# Mutating an antibody Fv against a bacterial DUF523 domain-containing protein

The target is a DUF523 domain-containing protein from bacteria.

Target sequence: MIAVSACLLGFNCRYDGKCKKNSALIKLLKSEKILPICPEELGGLSTPRAPSNLVEGNGFDVLDGNAKVINSYGDDNTEAFIKGAYAVLDRIRKQKIKLCFLKDKSPSCGVGEKYLTGVTAALLIREGYIVEEFS

Starting Fv, numbered sequentially along each chain: VH: QVQLVQSGAEVKKPGASVKVSCKASGYTFTSYFIHWVRQAPGQGLEWMGYIYPRIGFTKYAQNFQDRVTMTRDTSISTAYMELSRLRSDDTAVYYCARFKDMREDSDDDDYWGQGTTVTVSS VL: DIVMSQSPSSLSASVGDRVTITCKSSQSLAANSGGKNLLAWYQQKPGKSPKLLIYWASTRASGVPDRFSGSGSGTDFTLTISSLQPEDFATYYCQQAIYRYTFGQGTKLEIK

Predicted complex (target, then binder):
């Protein structure tokens, strides 16, 4: 079983209410069991919602209490992002999952090849899961 | 008994390609990542990338991204590494390996192929 | 990519000596709140494949003698050989596995 960011699978769970369906990834995973994840919804945020950004650090810094997640209206979503990350971790631990395929350019899921590491990506890396990002 | 057996030594000219094989036995081939690691003469170990054989998913080290292709044939439990546009500094021993899974509390071990010497000379 | 730096590059020692080798990473290798560090140590003898010695920074792999020990956390790690034996003359590598994989440049341990 592979954990996958739900928006990559065509679920309309992004902040704007849309998805980023990745047809090549879906084809690659066609015979796999999939655990779809949306950390921001699991953290109690609505869809749609105001976009959020990491402030004062990356996802590792957020988990350590040294950074925040702030939306475009100035609301502090730090606790929601942390709650969502741990909810994802709880679901993954209940399954025999080694590999997580996450959406890039996400304050939750971005692995940080080109951008800041998201809160959920940071937690999963820190917990020792293999985490790779897709566009 | 887990075993990784690699193809024999190769001599290539600059600009050519080489394809090294790694035949696995003694375990479920599709359940474990296969890593490729090279070592130039007198130099350290250099991780090149991995393949997950069950789905063929690959990830490459950045400095090999443009020239390496990793594949597998699950019917014969064999992984392959192909390096293209060879140059003299690609002269090295190439290893396949199954690393210990540090993400699980298991009694598993690491396993390495015997290495394949690739010599690139004009 | 995570850069791994070993020190020293080479070392001469006598049988029975205590030897230490250090490894520093450019980023934390701590995997969880339980303190597991995704750092391994390998031994390689000339003409042979590498062999795992230590994983999780401090846990000996199966069959590895008690004279080998690992310590450290986060970014700073040490391999110690408490009483050097003739078969311990080899090159030693650290490896991170937290994000992709990288090896240190190696430490060649030679007979004095």
């Amino acid at each position: 079983m592979i954990a996958v960011s739900a928006c990559l699978l065509g679920f309309n769970c992004r902040y704007d209410g849309k998805c980023k369906k990745n047809s090549a990834l879906i084809k690659l995973l066609k015979s796999e069991k999939i655990l779809p994840i949306c950390p921001e919804e699991l953290g109690g945020l609505s869809t749609p919602r105001a976009p959020s950004n990491l402030v004062e650090g990356n996802g590792f810094d957020v988990l350590d209490g040294n950074a925040k997640v702030i939306n475009s209206y100035g609301d502090d979503n730090t606790e929601a992002f942390i709650k969502g990350a741990y909810a994802v971790l709880d679901r993954i631990r209940k399954q025999k999952i080694k590999l997580c395929f996450l959406k890039d350019k996400s304050p939750s899921c971005g692995v940080g090849e080109k951008y800041l590491t998201g809160v959920t990506a940071a937690l999963l890396i820190r917990e020792g899961y293999i985490v790779e990002e897709f566009s | 008994q887990v075993q990784l057996v690699q193809s024999g030594a190769e001599v290539k000219k600059p600009g050519a390609s080489v394809k090294v094989s790694c035949k696995a036995s003694g375990y479920t081939f599709t359940s474990y990542f296969i890593h490729w690691v090279r070592q130039a003469p007198g130099q350290g170990l250099e991780w090149m990338g991995y393949i997950y054989p069950r789905i063929g998913f690959t990830k490459y080290a950045q400095n090999f991204q443009d020239r390496v292709t990793m594949t597998r044939d699950t019917s014969i439990s064999t992984a392959y590494m192909e390096l293209s546009r060879l140059r003299s500094d690609d002269t090295a021993v190439y290893y396949c390996a199954r690393f210990k899974d540090m993400r699980e509390d298991s009694d598993d071990d690491d396993y390495w192929g015997q290495g394949t010497t690739v010599t690139v000379s004009s | 990519d995570i850069v791994m730096s070993q020190s020293p590059s080479s070392l001469s020692a006598s049988v029975g000596d205590r030897v230490t080798i250090t490894c520093k990473s450019s980023q934390s290798l701590a995997a969880n709140s339980g303190g597991k560090n995704l750092l391994a140590w390998y031994q390689q003898k000339p003409g042979k494949s590498p062999k795992l010695l230590i994983y999780w920074a401090s846990t000996r792999a199966s069959g590895v003698p008690d004279r080998f020990s690992g310590s450290g956390s986060g970014t700073d790690f040490t391999l110690t050989i408490s009483s050097l034996q003739p078969e311990d003359f080899a090159t030693y590598y650290c490896q991170q596995a937290i994000y992709r994989y990288t090896f240190g440049q190696g430490t060649k341990l030679e007979i004095k």

All structures, and all verdicts on whether a mutation strengthens, weakens or preserves binding, are computed rather than measured.

## 1. Heavy-chain F33Y

Predicted binding deteriorates sharply after heavy-chain F33Y. In the starting design, this CDR-H1 phenylalanine rests against target L99 and I130. The candidate yields no reliable pose, so its contacts cannot be compared. Tyrosine adds only a hydroxyl, which may be hard to accommodate beside these aliphatic side chains. The starting design remains the incumbent.

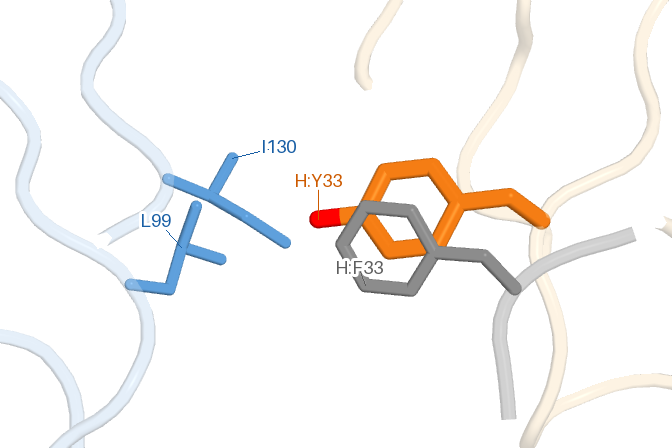
Heavy-chain F33Y beside target L99 and I130, with the old side chain in gray, the new one in orange and target residues in blue. Only one of the repeated predictions is pictured each time, with dashes for its possible hydrogen bonds; the discussion ignores those that don't recur across predictions.

## 2. Heavy-chain I55E

Against the incumbent, heavy-chain I55E is predicted to make a far poorer binder. The CDR-H2 isoleucine lies against target L28, E32 and F101, whereas the glutamate variant cannot be placed on the target with confidence. A plausible cause is that glutamate brings a charge to a largely hydrophobic patch, where it would also repel target E32. The isoleucine stays.

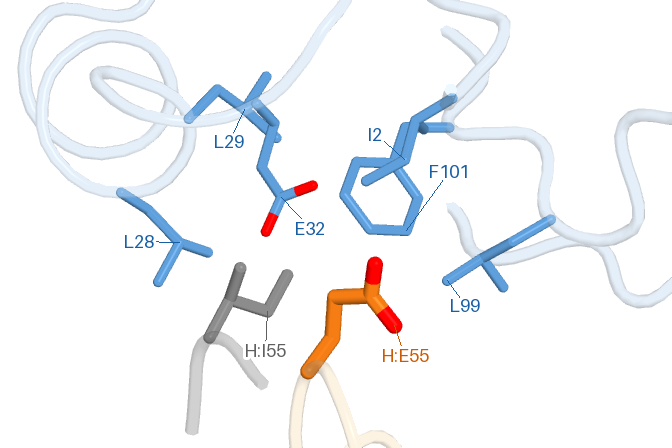
Heavy-chain I55E among target I2, L28, L29, E32, L99 and F101.

## 3. Heavy-chain E104W

The heavy-chain E104W variant is expected to bind about as strongly as the incumbent. The CDR-H3 glutamate touches target K98 and forms a salt bridge with it. Tryptophan instead lies along target K96, I97 and Y129, while the backbone of heavy-chain S31 gains a hydrogen bond to target K98. The new contacts may roughly repay the lost charge pair. The mutation is not kept.

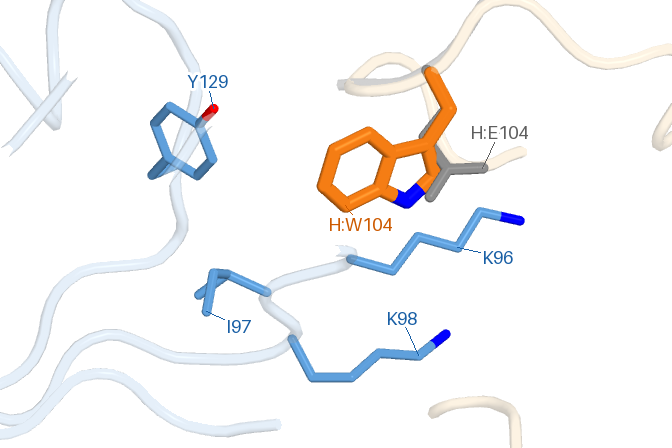
Heavy-chain E104W with target K96, I97, K98 and Y129.

## 4. Light-chain N32P

Modelled binding improves greatly after light-chain N32P. The CDR-L1 asparagine contacts target R126 and shares a backbone-to-backbone hydrogen bond with it. Proline gives up that bond but sits against a broader surface, made of target L123, R126 and E127.

The heavy chain adjusts too. Its S31 gains a backbone hydrogen bond to target K98, its Y50 meets target I130, its R103 trades contact with target I130 for K98, and its F57 leaves target L28. Wider packing and a stiffer loop may both help, though neither can be separated from these distant shifts. This candidate becomes the incumbent.

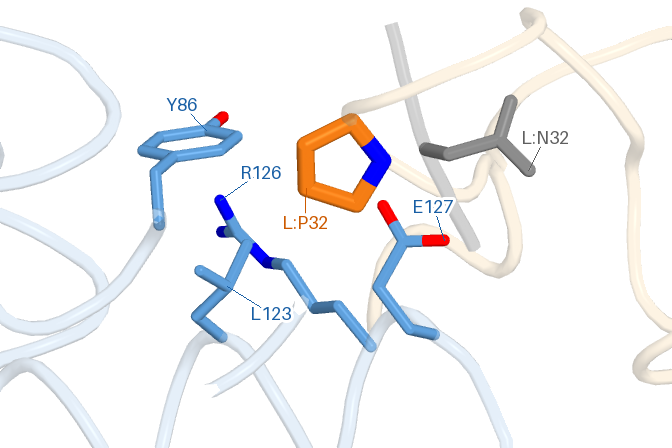
Light-chain N32P near target Y86, L123, R126 and E127, with the old binder overlaid on the new pose.

## 5. Light-chain Y101K

Light-chain Y101K is predicted to leave binding essentially unchanged from the incumbent. The CDR-L3 tyrosine leans on target I130, while lysine finds no lasting partner. Elsewhere, heavy-chain R103 gains a hydrogen bond to the backbone of target I97. The ring's contact seems dispensable, perhaps because heavy-chain F33 and Y50 also cover target I130. The incumbent stands.

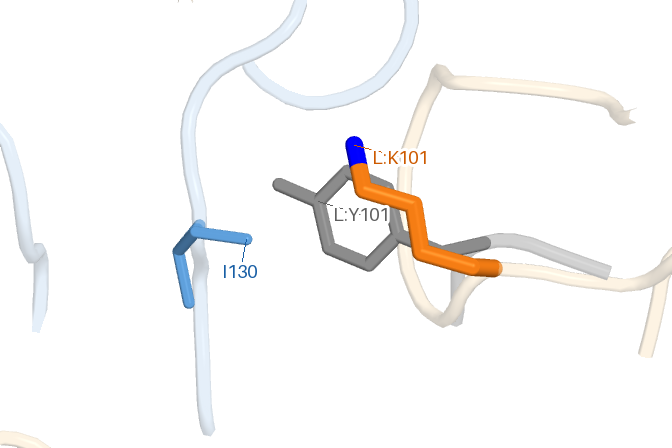
Light-chain Y101K beside target I130.

## 6. Light-chain P32L

The light-chain P32L variant is expected to bind less strongly than the incumbent. Leucine keeps proline's contacts with target L123 and R126, reaches target L63, and replaces packing against target E127 with a backbone hydrogen bond. Light-chain Y101 loses touch with target I130.

These contacts do not readily explain the decline. The bulkier side chain may seat CDR-L1 less comfortably, even while touching more of the target. Proline is retained.

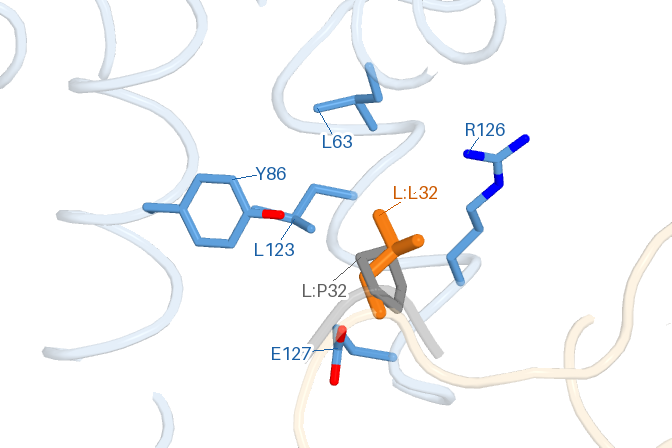
Light-chain P32L with target L63, Y86, L123, R126 and E127.

## 7. Heavy-chain Y52F

Computed binding remains comparable after heavy-chain Y52F. At this CDR-H2 position, tyrosine and phenylalanine both rest on target L99. The aromatic ring appears to supply the useful contact, with little contribution from the hydroxyl, as suits a nonpolar partner. The incumbent keeps its tyrosine.

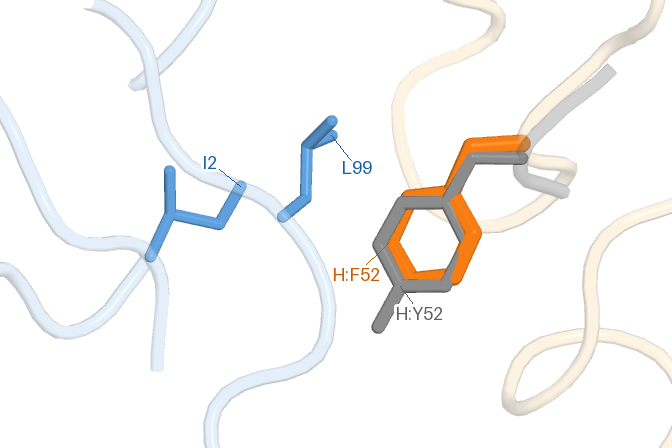
Heavy-chain Y52F beside target I2 and L99.

## 8. Heavy-chain D101E

Against the incumbent, heavy-chain D101E is predicted to make a better binder. This CDR-H3 aspartate pairs with target K98 in the starting design but has no persistent target contact in the incumbent. Glutamate lies against target K98 and restores the salt bridge, probably because its extra methylene supplies the necessary reach.

Nearby, heavy-chain E104 gains a salt bridge with target R93, although it also approaches the like charge of target E127. The candidate becomes the incumbent, now carrying heavy-chain D101E and light-chain N32P.

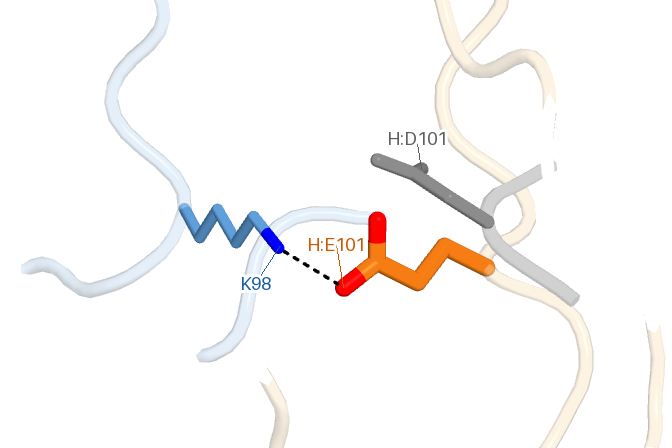
Heavy-chain D101E beside target K98.

## 9. Light-chain P32N

The light-chain P32N variant, which restores the original residue, is expected to bind about as strongly as the incumbent. Where proline sits against target L123, R126 and E127, asparagine now touches target L63 and L123, hydrogen-bonds to target Y86 and R126, and makes a backbone hydrogen bond to target E127. Heavy-chain I55 gains contact with target I2, and light-chain A31 leaves target E127.

Asparagine is thus more fully engaged than in the starting design, which may be why undoing a large gain costs so little. Proline's advantage seems to depend on context, since it is not evident with heavy-chain E101 present. The incumbent keeps proline.

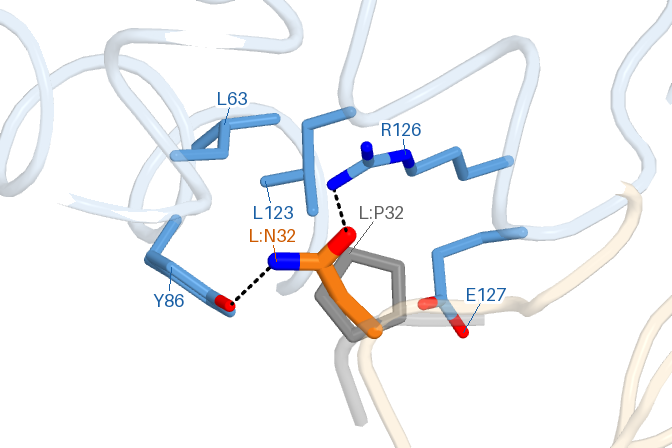
Light-chain P32N with target L63, Y86, L123, R126 and E127.

## 10. Light-chain Y99D

Predicted binding deteriorates after light-chain Y99D. The CDR-L3 tyrosine covers target V111 and I125 and hydrogen-bonds to target E113. Aspartate loses these interactions and puts a negative charge near that same glutamate. Light-chain R100 also loses its salt bridge with target E132, while light-chain L38 gains contact with target R126. Lost hydrophobic cover and charge repulsion are both likely costs. The candidate is set aside.

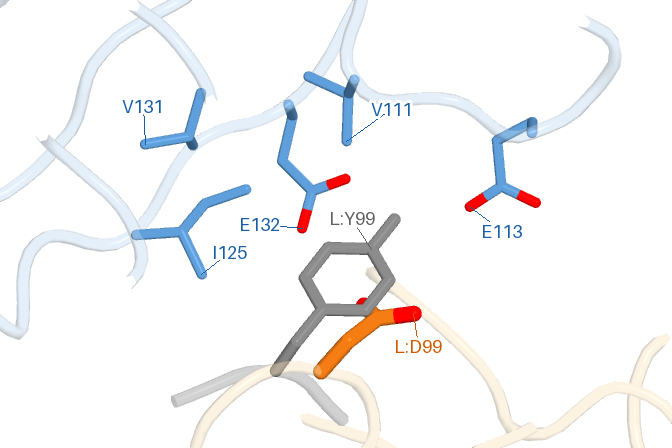
Light-chain Y99D among target V111, E113, I125, V131 and E132.

## 11. Light-chain Y101R

Compared with the incumbent, light-chain Y101R is predicted to give an equivalent binder. The tyrosine's contact with target I130 disappears, and arginine forms no stable replacement. Heavy-chain R103 moves away from target K98, shedding both a contact and a close approach of positive charges. Together with the lysine result, this suggests that light-chain position 101 contributes little to binding. The incumbent is unchanged.

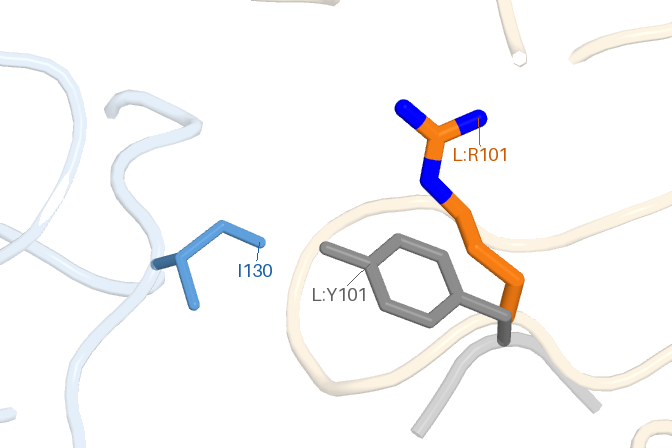
Light-chain Y101R beside target I130.

## 12. Light-chain S33Y

The light-chain S33Y variant is expected to bind more weakly than the incumbent. The CDR-L1 serine hydrogen-bonds to target R93 and E127, and its backbone also bonds to the latter. Tyrosine holds no consistent contact with the target.

Light-chain A31 and P32 both lose target E127, and light-chain Y99 loses target I125. Target R126 gains a backbone hydrogen bond from light-chain A30 and a contact from light-chain L38. The large ring probably cannot fit where the small serine bonds, and so displaces the loop. Serine stays.

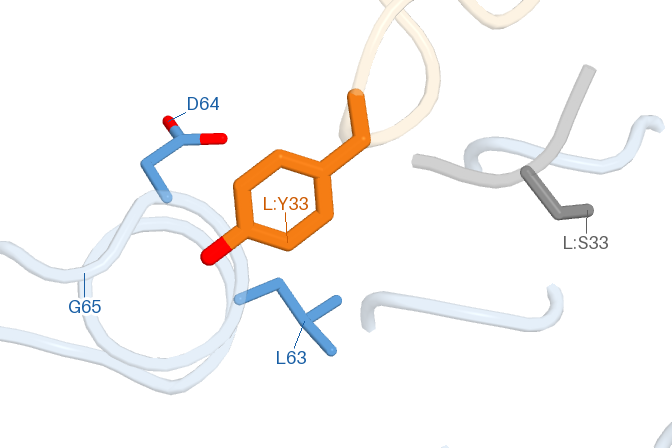
Light-chain S33Y near target L63, D64 and G65, with the old binder overlaid on the new pose.

## 13. Heavy-chain D105I

Modelled binding weakens after heavy-chain D105I. The CDR-H3 aspartate only grazes target R93, K96 and Y129, and isoleucine makes no sustained contact. Heavy-chain E104 is no longer close to target E127, which should if anything relieve repulsion, so the contacts do not explain the result. Aspartate may offer longer-range attraction to the target's basic residues or support the loop's shape. The mutation is dropped.

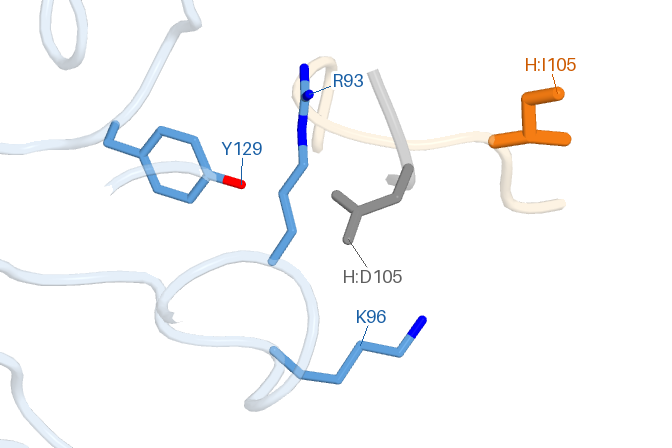
Heavy-chain D105I with target R93, K96 and Y129.

## 14. Heavy-chain F33E

Against the incumbent, heavy-chain F33E is predicted to make a poorer binder. Phenylalanine spans target L99 and I130, whereas glutamate touches only the latter. Heavy-chain R103 is no longer near the like charge of target K98, but any benefit is apparently insufficient. As with tyrosine at this position, a polar group seems ill suited to the hydrophobic surface. Phenylalanine is retained.

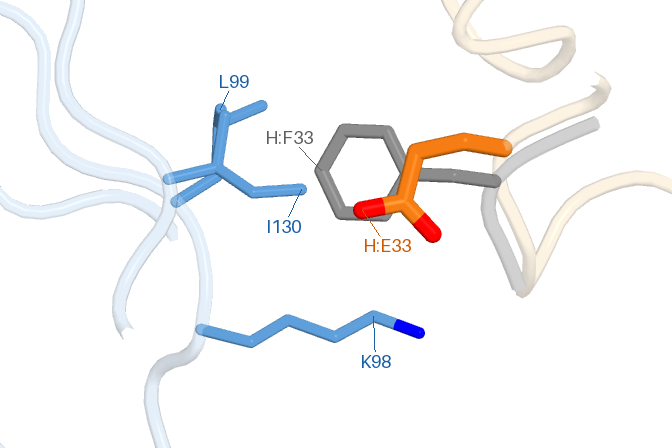
Heavy-chain F33E with target K98, L99 and I130.

## 15. Heavy-chain Y50R

The heavy-chain Y50R variant is expected to bind less strongly than the incumbent. The CDR-H2 tyrosine lies against target I130 and E132 and hydrogen-bonds to the latter. Arginine still touches target I130 and forms a salt bridge with target E132.

The light chain shifts as well. Its A31 and P32 lose target E127 and its Y99 loses target I125, while its P32 reaches target L63 and its A30 backbone and L38 engage target R126. The salt bridge may add little because heavy-chain K59 and light-chain R100 already pair with target E132, and losing the ring may unsettle the wider fit. The incumbent stands.

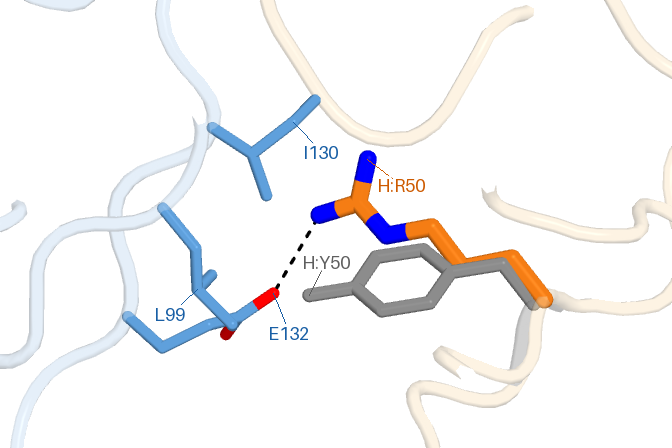
Heavy-chain Y50R with target L99, I130 and E132.

## The resulting design

The best design overall carries light-chain N32P and heavy-chain D101E. It is predicted to bind far better than the starting Fv, and its interface is modelled with confidence.

Final sequence: VH: QVQLVQSGAEVKKPGASVKVSCKASGYTFTSYFIHWVRQAPGQGLEWMGYIYPRIGFTKYAQNFQDRVTMTRDTSISTAYMELSRLRSDDTAVYYCARFKEMREDSDDDDYWGQGTTVTVSS VL: DIVMSQSPSSLSASVGDRVTITCKSSQSLAAPSGGKNLLAWYQQKPGKSPKLLIYWASTRASGVPDRFSGSGSGTDFTLTISSLQPEDFATYYCQQAIYRYTFGQGTKLEIK

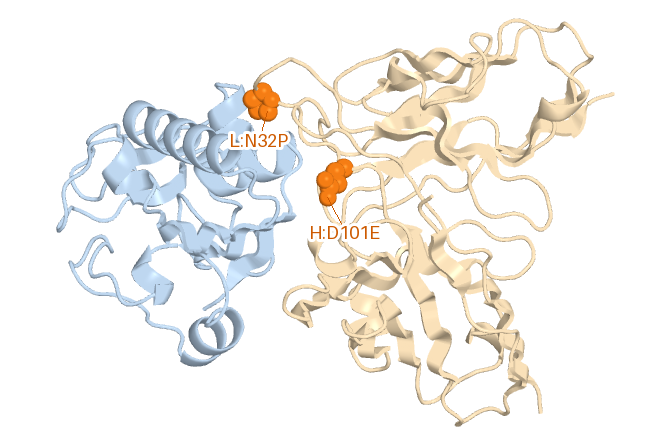
The final complex, with the target in pale blue, the binder in pale orange and the side chains from light-chain N32P and heavy-chain D101E as orange spheres.

## What this target wants from a binder

The predictions favor nonpolar cover for the target's strand residues L99, F101 and I130. Heavy-chain F33 and I55 appear central, and the polar or charged replacements tried there fare poorly. Heavy-chain position 52 accepts either tyrosine or phenylalanine. Tyrosine is favored at heavy-chain 50 and light-chain 99, where it can cover hydrophobic surface while hydrogen-bonding to target E132 or E113.

Around this core, the models favor matched charges with enough reach. Heavy-chain K59 and light-chain R100 pair with target E113 and E132, though neither is tested by mutation. Facing target R93, K96 and K98, an acidic CDR-H3 is preferred, with glutamate at heavy-chain 101 and aspartate at heavy-chain 105.

Against the target helix bearing L123, R126 and E127, compact CDR-L1 residues do best: serine at light-chain 33 and proline at light-chain 32, where asparagine is comparable once heavy-chain E101 is present. Light-chain 101 and heavy-chain 104 tolerate the substitutions tried, without predicted gain.

The predictions argue against polar groups on the hydrophobic core, an acid beside target E32 or E113, and bulky residues at light-chain 32 and 33. They also discourage trading a well-seated aromatic ring for another salt bridge to an already paired target residue.